# Fitting a nanobody to thymidylate synthase

This site on thymidylate synthase from Nonlabens poses a mixed chemical problem. A binder must cover nonpolar side chains while finding partners for acidic groups and exposed backbone that would otherwise bond to water.

Target sequence: MNPVKVDQFDFGQLEYYSCFVIGKIDPNVVVDDNVAKVLLNSSKKYFGKNKYVYISDREIGHNVDLSVYKYVDAKRVIGIAIVSSHREELIVSAGKEQAAYSGSFGVFNTMDSAISWAESLVEGQDQ

Starting nanobody (VHH): QVQLVESGGGLVQAGASLRLSCAASGSSAGSVSAILGWYRQAPGKQRELVAAIASYPGYANYADSVKGRFTISRDRAKNMVYLQMNSLKPEDTAVYYCNFWRPRIGSSEESWGQGTQVTVSS

This is the structural model for those sequences.
Amino acid sequence: MNPVKVDQFDFGQLEYYSCFVIGKIDPNVVVDDNVAKVLLNSSKKYFGKNKYVYISDREIGHNVDLSVYKYVDAKRVIGIAIVSSHREELIVSAGKEQAAYSGSFGVFNTMDSAISWAESLVEGQDQ
Amino acid sequence: QVQLVESGGGLVQAGASLRLSCAASGSSAGSVSAILGWYRQAPGKQRELVAAIASYPGYANYADSVKGRFTISRDRAKNMVYLQMNSLKPEDTAVYYCNFWRPRIGSSEESWGQGTQVTVSS
């Protein structure tokens, strides 16, 4: 897949598409306040006022400080997806993230299933 | 399957403008995940990206060689994509193709138009 835009950082990258963005964060990184603000600011510049889905590619995995969800505006980021071929190993940690996030949340085995879910969420908002 | 029909090509002098149009039709043509674009291929060269636009949020990406001269835009209501080409140069001479795709890791849904010739004389 060839994204429309890529934002590269020291700690990973964001790959932007039409109604979703894929985050690929380096495994030695904790997504804390500073990292989260960089990700959200970059996404805000790309999506503007439009609603979108954030897809976290966690095949290699990284850690997230749950307090960062206080910065996420669920009126803009209407869905968060976690993708790993090992999703059963993520269920407990994903449950904690889901509880901290006020929008739609999903955990997926494949990127294509997460993309299909993101499309459905965004199309549902235009109804 | 999305179908694409280009129009607006022709022969122009260097420095002139042209506007290319692409009509998209089919069940997926209005998808919020759709990415539309213009590619071009000069004789003996590989096809290259000129511009791409995300259907949502309308973000556009351009090849460096056309930045500031070309503008891609979309009319979602009409399923139309446009390429406004200003300050045309002889090196812009190519067949221009409209492209549609919906991203997947597996088999992406992708369609191409038959192309429209743009010729820029010095």
């Amino acid at each position: 897949m060839n994204p429309v835009k890529v934002d590269q950082f020291d700690f990973g990258q964001l790959e932007y598409y039409s109604c979703f963005v894929i985050g690929k964060i380096d495994p030695n990184v904790v997504v804390d306040d500073n990292v989260a603000k960089v990700l959200l600011n970059s996404s805000k510049k790309y999506f503007g006022k439009n609603k979108y889905v954030y897809i976290s590619d966690r095949e290699i995995g990284h850690n997230v400080d749950l307090s960062v969800y206080k910065y996420v505006d669920a009126k803009r980021v209407i869905g968060i997806a976690i993708v790993s071929s090992h999703r059963e190993e993520l269920i407990v940690s994903a449950g904690k993230e889901q509880a901290a996030y006020s929008g739609s949340f999903g955990v997926f085995n494949t990127m294509d299933s997460a993309i299909s879910w993101a499309e459905s969420l965004v199309e549902g908002q235009d109804q | 399957q999305v179908q694409l029909v280009e129009s607006g090509g022709g022969l122009v002098q260097a420095g002139a403008s042209l506007r290319l149009s692409c009509a998209a039709s089919g069940s997926s043509a209005g998808s919020v995940s759709a990415i539309l674009g213009w590619y071009r291929q000069a004789p003996g060269k590989q096809r290259e990206l000129v511009a791409a636009i995300a259907s949502y949020p309308g973000y556009a990406n351009y090849a460096d060689s056309v930045k500031g001269r070309f503008t891609i835009s979309r009319d979602r209501a009409k399923n139309m994509v446009y390429l406004q080409m200003n300050s045309l140069k002889p090196e812009d001479t190519a067949v221009y193709y409209c492209n549609f795709w919906r991203p997947r890791i597996g088999s992406s849904e992708e369609s191409w138009g038959q192309g429209t010739q743009v010729t820029v004389s010095s």

Every structure and binding effect described here is computed rather than measured. Numbering is sequential along each chain, without an antibody scheme. Each mutant is made from and compared with the incumbent, the best design so far.

## CDR1 and CDR2 around target Ser18 and Glu119

Binder Ala54 rests against target Val4 and Ser18. What does Ala54Tyr do?

Result: The mutation is computed to be strongly unfavorable. No reliable binding geometry emerges, perhaps because a ring cannot fit where the methyl group sits.

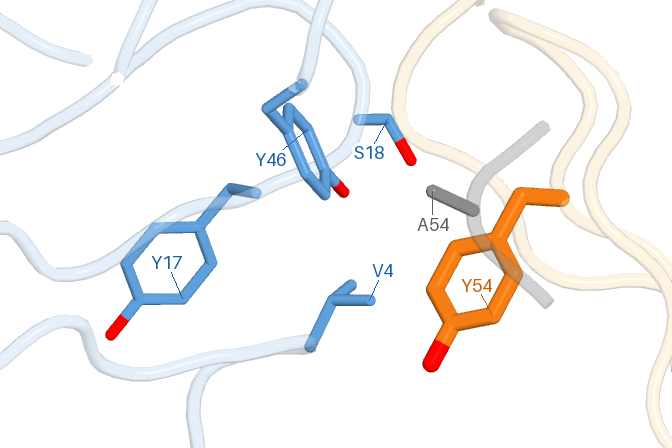
Ala54Tyr, with the old side chain gray, the new one orange, and target Val4, Tyr17, Ser18 and Tyr46 blue. Dashes in these pictures mark polar contacts in a single prediction; the text goes by what most predictions agree on, which may be fewer bonds.

Binder Val32 touches target Cys19, Val122 and Glu123, and its backbone hydrogen-bonds to Ser18. How does Val32Ala fare?

Result: Trimming this side chain is computed to be highly unfavorable, leaving the nanobody's placement uncertain. Valine's methyl groups probably supply packing that alanine is too short to provide.

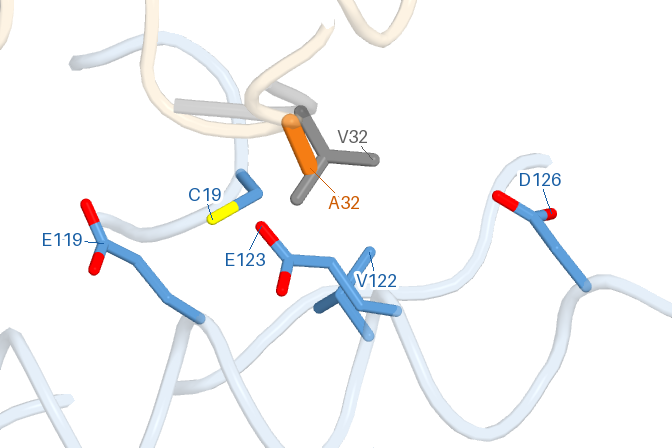
Val32Ala beside target Cys19, Val122 and Glu123.

Binder Ser33 lies against target Glu119 and hydrogen-bonds to it. What follows from Ser33Val?

Result: Valine is computed to be very unfavorable, and the starting design remains the incumbent. No dependable complex is predicted, plausibly because a carboxylate loses its hydroxyl partner and faces hydrocarbon instead.

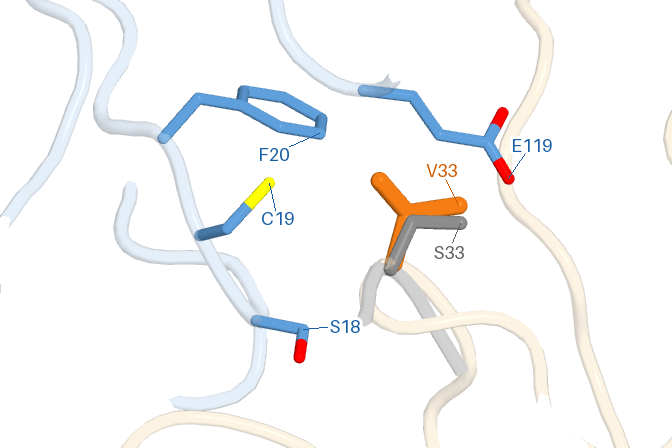
Ser33Val near target Ser18, Cys19, Phe20 and Glu119.

## CDR3 and CDR1, from the acidic helix to the target's N-terminus

Binder Gly106 hydrogen-bonds through its backbone to target Asp112. What happens with Gly106Asn?

Result: Asparagine is computed to be favorable, and this mutant becomes the incumbent. The backbone bond persists, and neighboring binder Ile105 now also leans on Asp112. The new side chain makes no evident contact, so it may act by restricting the loop's shape.

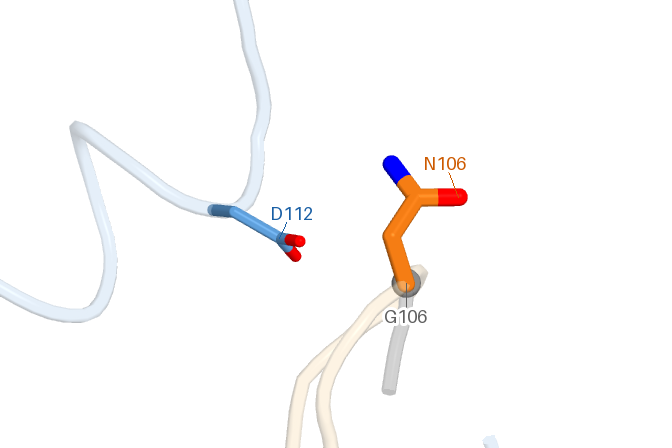
Gly106Asn beside target Asp112.

Binder Pro103 sits against target Met1 and Tyr17. How does Pro103Tyr compare?

Result: This mutant is computed to be unfavorable. The tyrosine reaches target Tyr17, Phe20, Ile22 and Ile115, and binder Ile35 also meets Tyr17. Target Met1 exchanges binder residues 103 and 105 for Tyr39 and Glu110. The added contacts may not repay the loss of proline's backbone constraint.

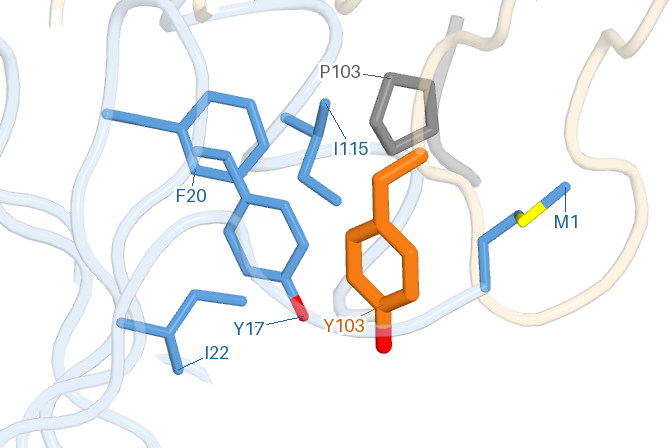
Pro103Tyr among target Met1, Tyr17, Phe20, Ile22 and Ile115.

What if Pro103Ile replaces that same proline, beside target Met1 and Tyr17, with a branched aliphatic residue?

Result: The change is computed to be strongly unfavorable, with no trustworthy bound arrangement. Hydrophobic character alone apparently cannot substitute for proline's geometry.

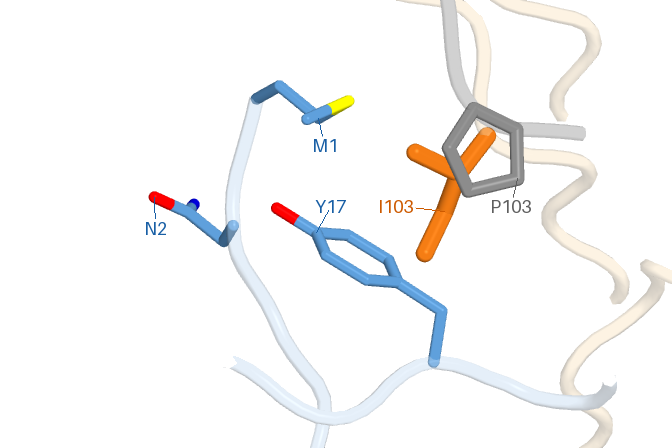
Pro103Ile near target Met1, Asn2 and Tyr17.

Binder Ile35 contacts target Val4. What is the effect of Ile35Met?

Result: Methionine is computed to be highly unfavorable. It keeps Val4 and adds target Tyr17. Binder Pro57 and Pro103 gain target Asn50 and Phe20 respectively, while binder Ile105 loses its packing against Asp112. These shifts do not readily explain so large a penalty.

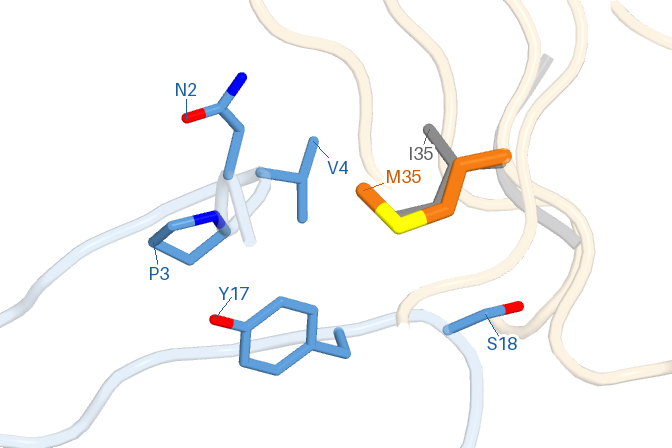
Ile35Met beside target Val4 and Tyr17.

Binder Arg104 lies along target Asp112 and Ile115, hydrogen-bonds to Ser116 and forms a salt bridge with Glu119. How does Arg104Asn fare?

Result: The replacement is computed to be very unfavorable, and the complex cannot be modelled reliably. Short, neutral asparagine probably lacks the reach and charge that suit this acidic helix.

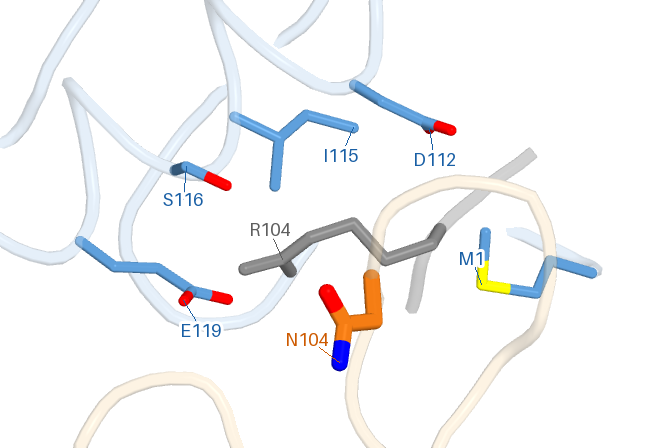
Arg104Asn with target Asp112, Ile115, Ser116 and Glu119.

In the incumbent, binder Trp101 touches target Met1, Asn2 and Tyr17. What does Trp101Tyr do?

Result: The smaller ring is computed to be favorable and joins Gly106Asn in the incumbent. Tyrosine gives up Met1 and Tyr17 but stays against Asn2 and hydrogen-bonds to its backbone. That polar pairing may be worth more than tryptophan's broader coverage.

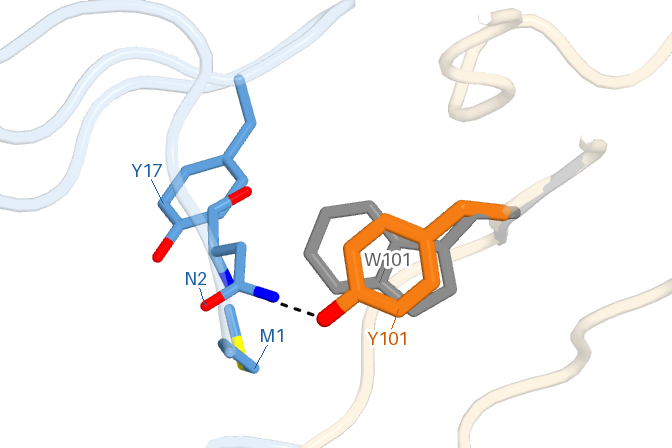
Trp101Tyr beside target Met1, Asn2 and Tyr17.

## CDR2 and CDR3 around target Tyr46 and Tyr17

Binder Pro57 nestles against target Ser18, Tyr46 and Phe47. What comes of Pro57Ser?

Result: Serine is computed to be favorable and is carried forward. It still touches Tyr46 and Phe47, hydrogen-bonds to Tyr46, and bonds backbone to backbone with Ser18, although binder Ala34 loses its backbone bond to that residue. The benefit plausibly comes from serine's hydroxyl and backbone NH, both absent in proline.

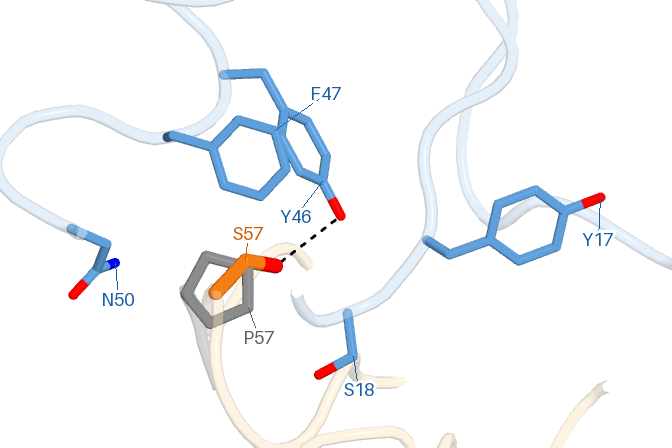
Pro57Ser with target Ser18, Tyr46 and Phe47.

Binder Pro103 still meets target Met1 and Tyr17. How does Pro103Phe perform?

Result: Phenylalanine is computed to be unfavorable. It contacts target Asn2, Tyr17 and Ile115, while binder residues 103 and 105 both lose Met1. As with tyrosine, removing proline may disturb how the loop sits.

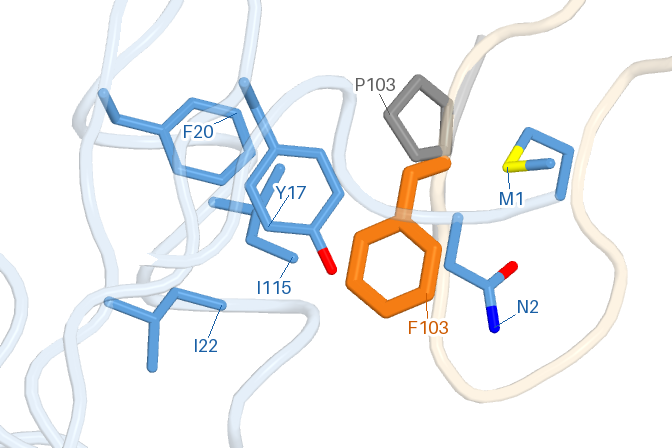
Pro103Phe among target Met1, Asn2, Tyr17 and Ile115.

What happens when Ala54His puts an imidazole where the binder's alanine touches target Val4 and Ser18?

Result: This mutation is computed to be strongly unfavorable. Histidine touches target Tyr17 and Ser18 and hydrogen-bonds to Tyr46 and the Pro3 backbone. However, target Val4 loses its packing with binder Ile35 and Tyr59 and its bond to Asn61. Together with Ala54Tyr, this suggests that bulk here pries the surfaces apart.

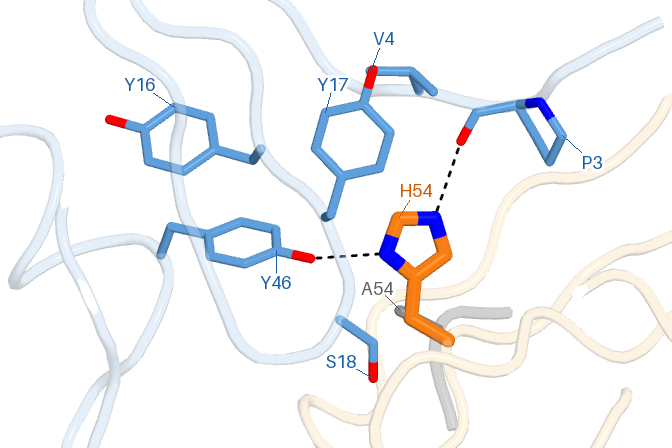
Ala54His with target Pro3, Val4, Tyr17, Ser18 and Tyr46.

Binder Tyr59 covers target Val4, Lys5 and Tyr46. What does Tyr59His change?

Result: The swap is computed to be unfavorable. Histidine retains Val4 and Tyr46 but misses Lys5, and binder Ala54 parts from Val4. A smaller, more polar ring probably covers this patch less well.

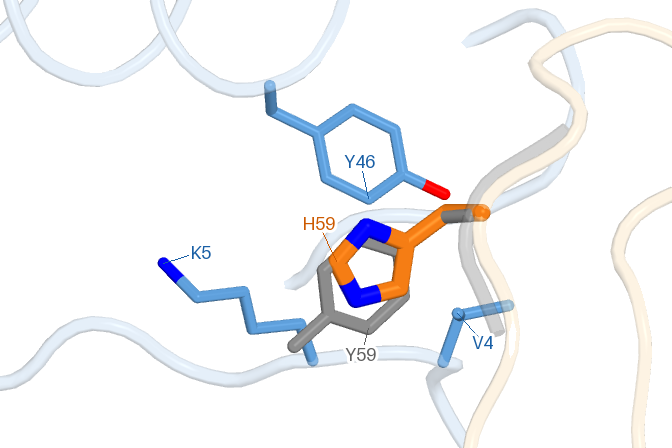
Tyr59His beside target Val4, Lys5 and Tyr46.

What about Tyr59Phe, which removes only the hydroxyl from the ring touching target Val4, Lys5 and Tyr46?

Result: The effect is computed to be roughly neutral, and the incumbent keeps tyrosine. Phenylalanine makes the same contacts, suggesting that the ring matters more than its hydroxyl.

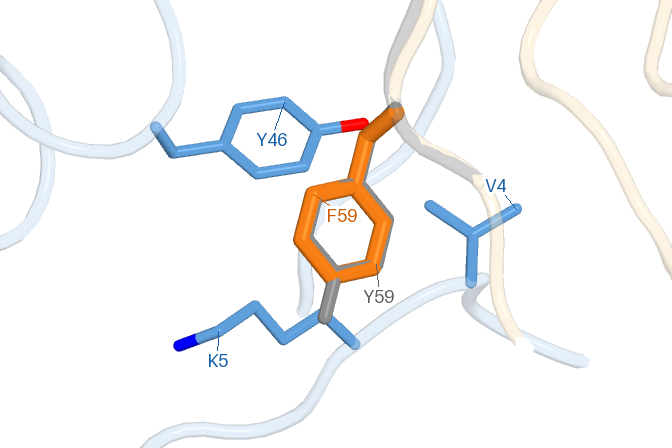
Tyr59Phe beside target Val4, Lys5 and Tyr46.

How does Pro103Val fare, placing a compact side chain where the binder's proline meets target Met1 and Tyr17?

Result: Valine is computed to be highly unfavorable. It keeps both partners and adds target Phe20, so contacts alone do not explain the loss. All the replacements tried fit a preference for proline's backbone shape, with beta-branched valine and isoleucine perhaps least able to mimic it.

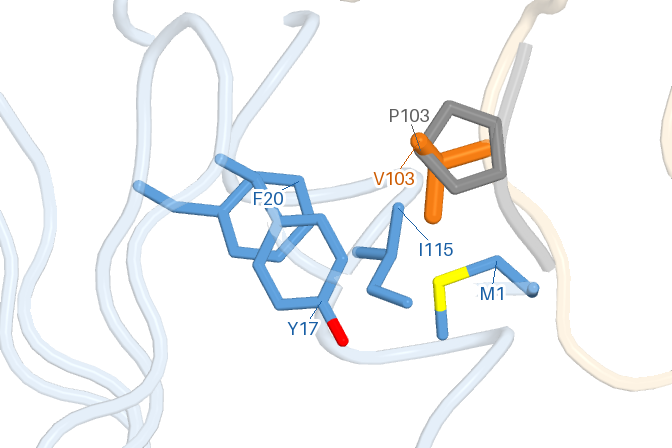
Pro103Val near target Met1, Tyr17, Phe20 and Ile115.

## The whole interface

The best design is Pro57Ser/Trp101Tyr/Gly106Asn. It is computed to be far more favorable than the start, and its interface is predicted with confidence.

Final nanobody: QVQLVESGGGLVQAGASLRLSCAASGSSAGSVSAILGWYRQAPGKQRELVAAIASYSGYANYADSVKGRFTISRDRAKNMVYLQMNSLKPEDTAVYYCNFYRPRINSSEESWGQGTQVTVSS

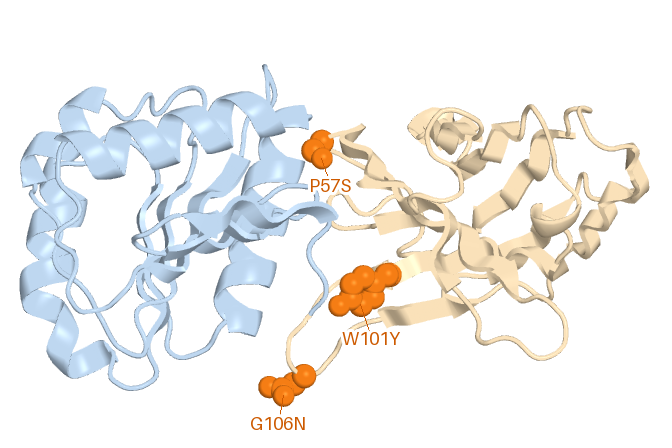
The final complex, with the target pale blue, the binder pale orange and the side chains of Pro57Ser/Trp101Tyr/Gly106Asn as orange spheres.

Along the target's acidic helix, the predictions favor polar and positive binder residues: a hydroxyl at Ser33 and a long cation at Arg104, both facing target Glu119. Asparagine is preferred to glycine at binder position 106. Elsewhere, binder Ser57 and Tyr101 supply hydrogen bonds to the target's backbone.

For packing, the predictions favor binder Val32 and Ile35, a small residue at 54, proline at 103, and tyrosine or phenylalanine at 59. Binder Ser55, Tyr56, Asn61, Arg102 and Ile105 also make modelled contacts, though no mutant tests them.

The changes to avoid in the binder are bulk at 54, shortening at 32 or 104, a nonpolar group at 33, methionine at 35, histidine at 59, and aromatic or beta-branched residues at 103. Several unfavorable mutants gain contacts, so weigh each new contact against what it displaces.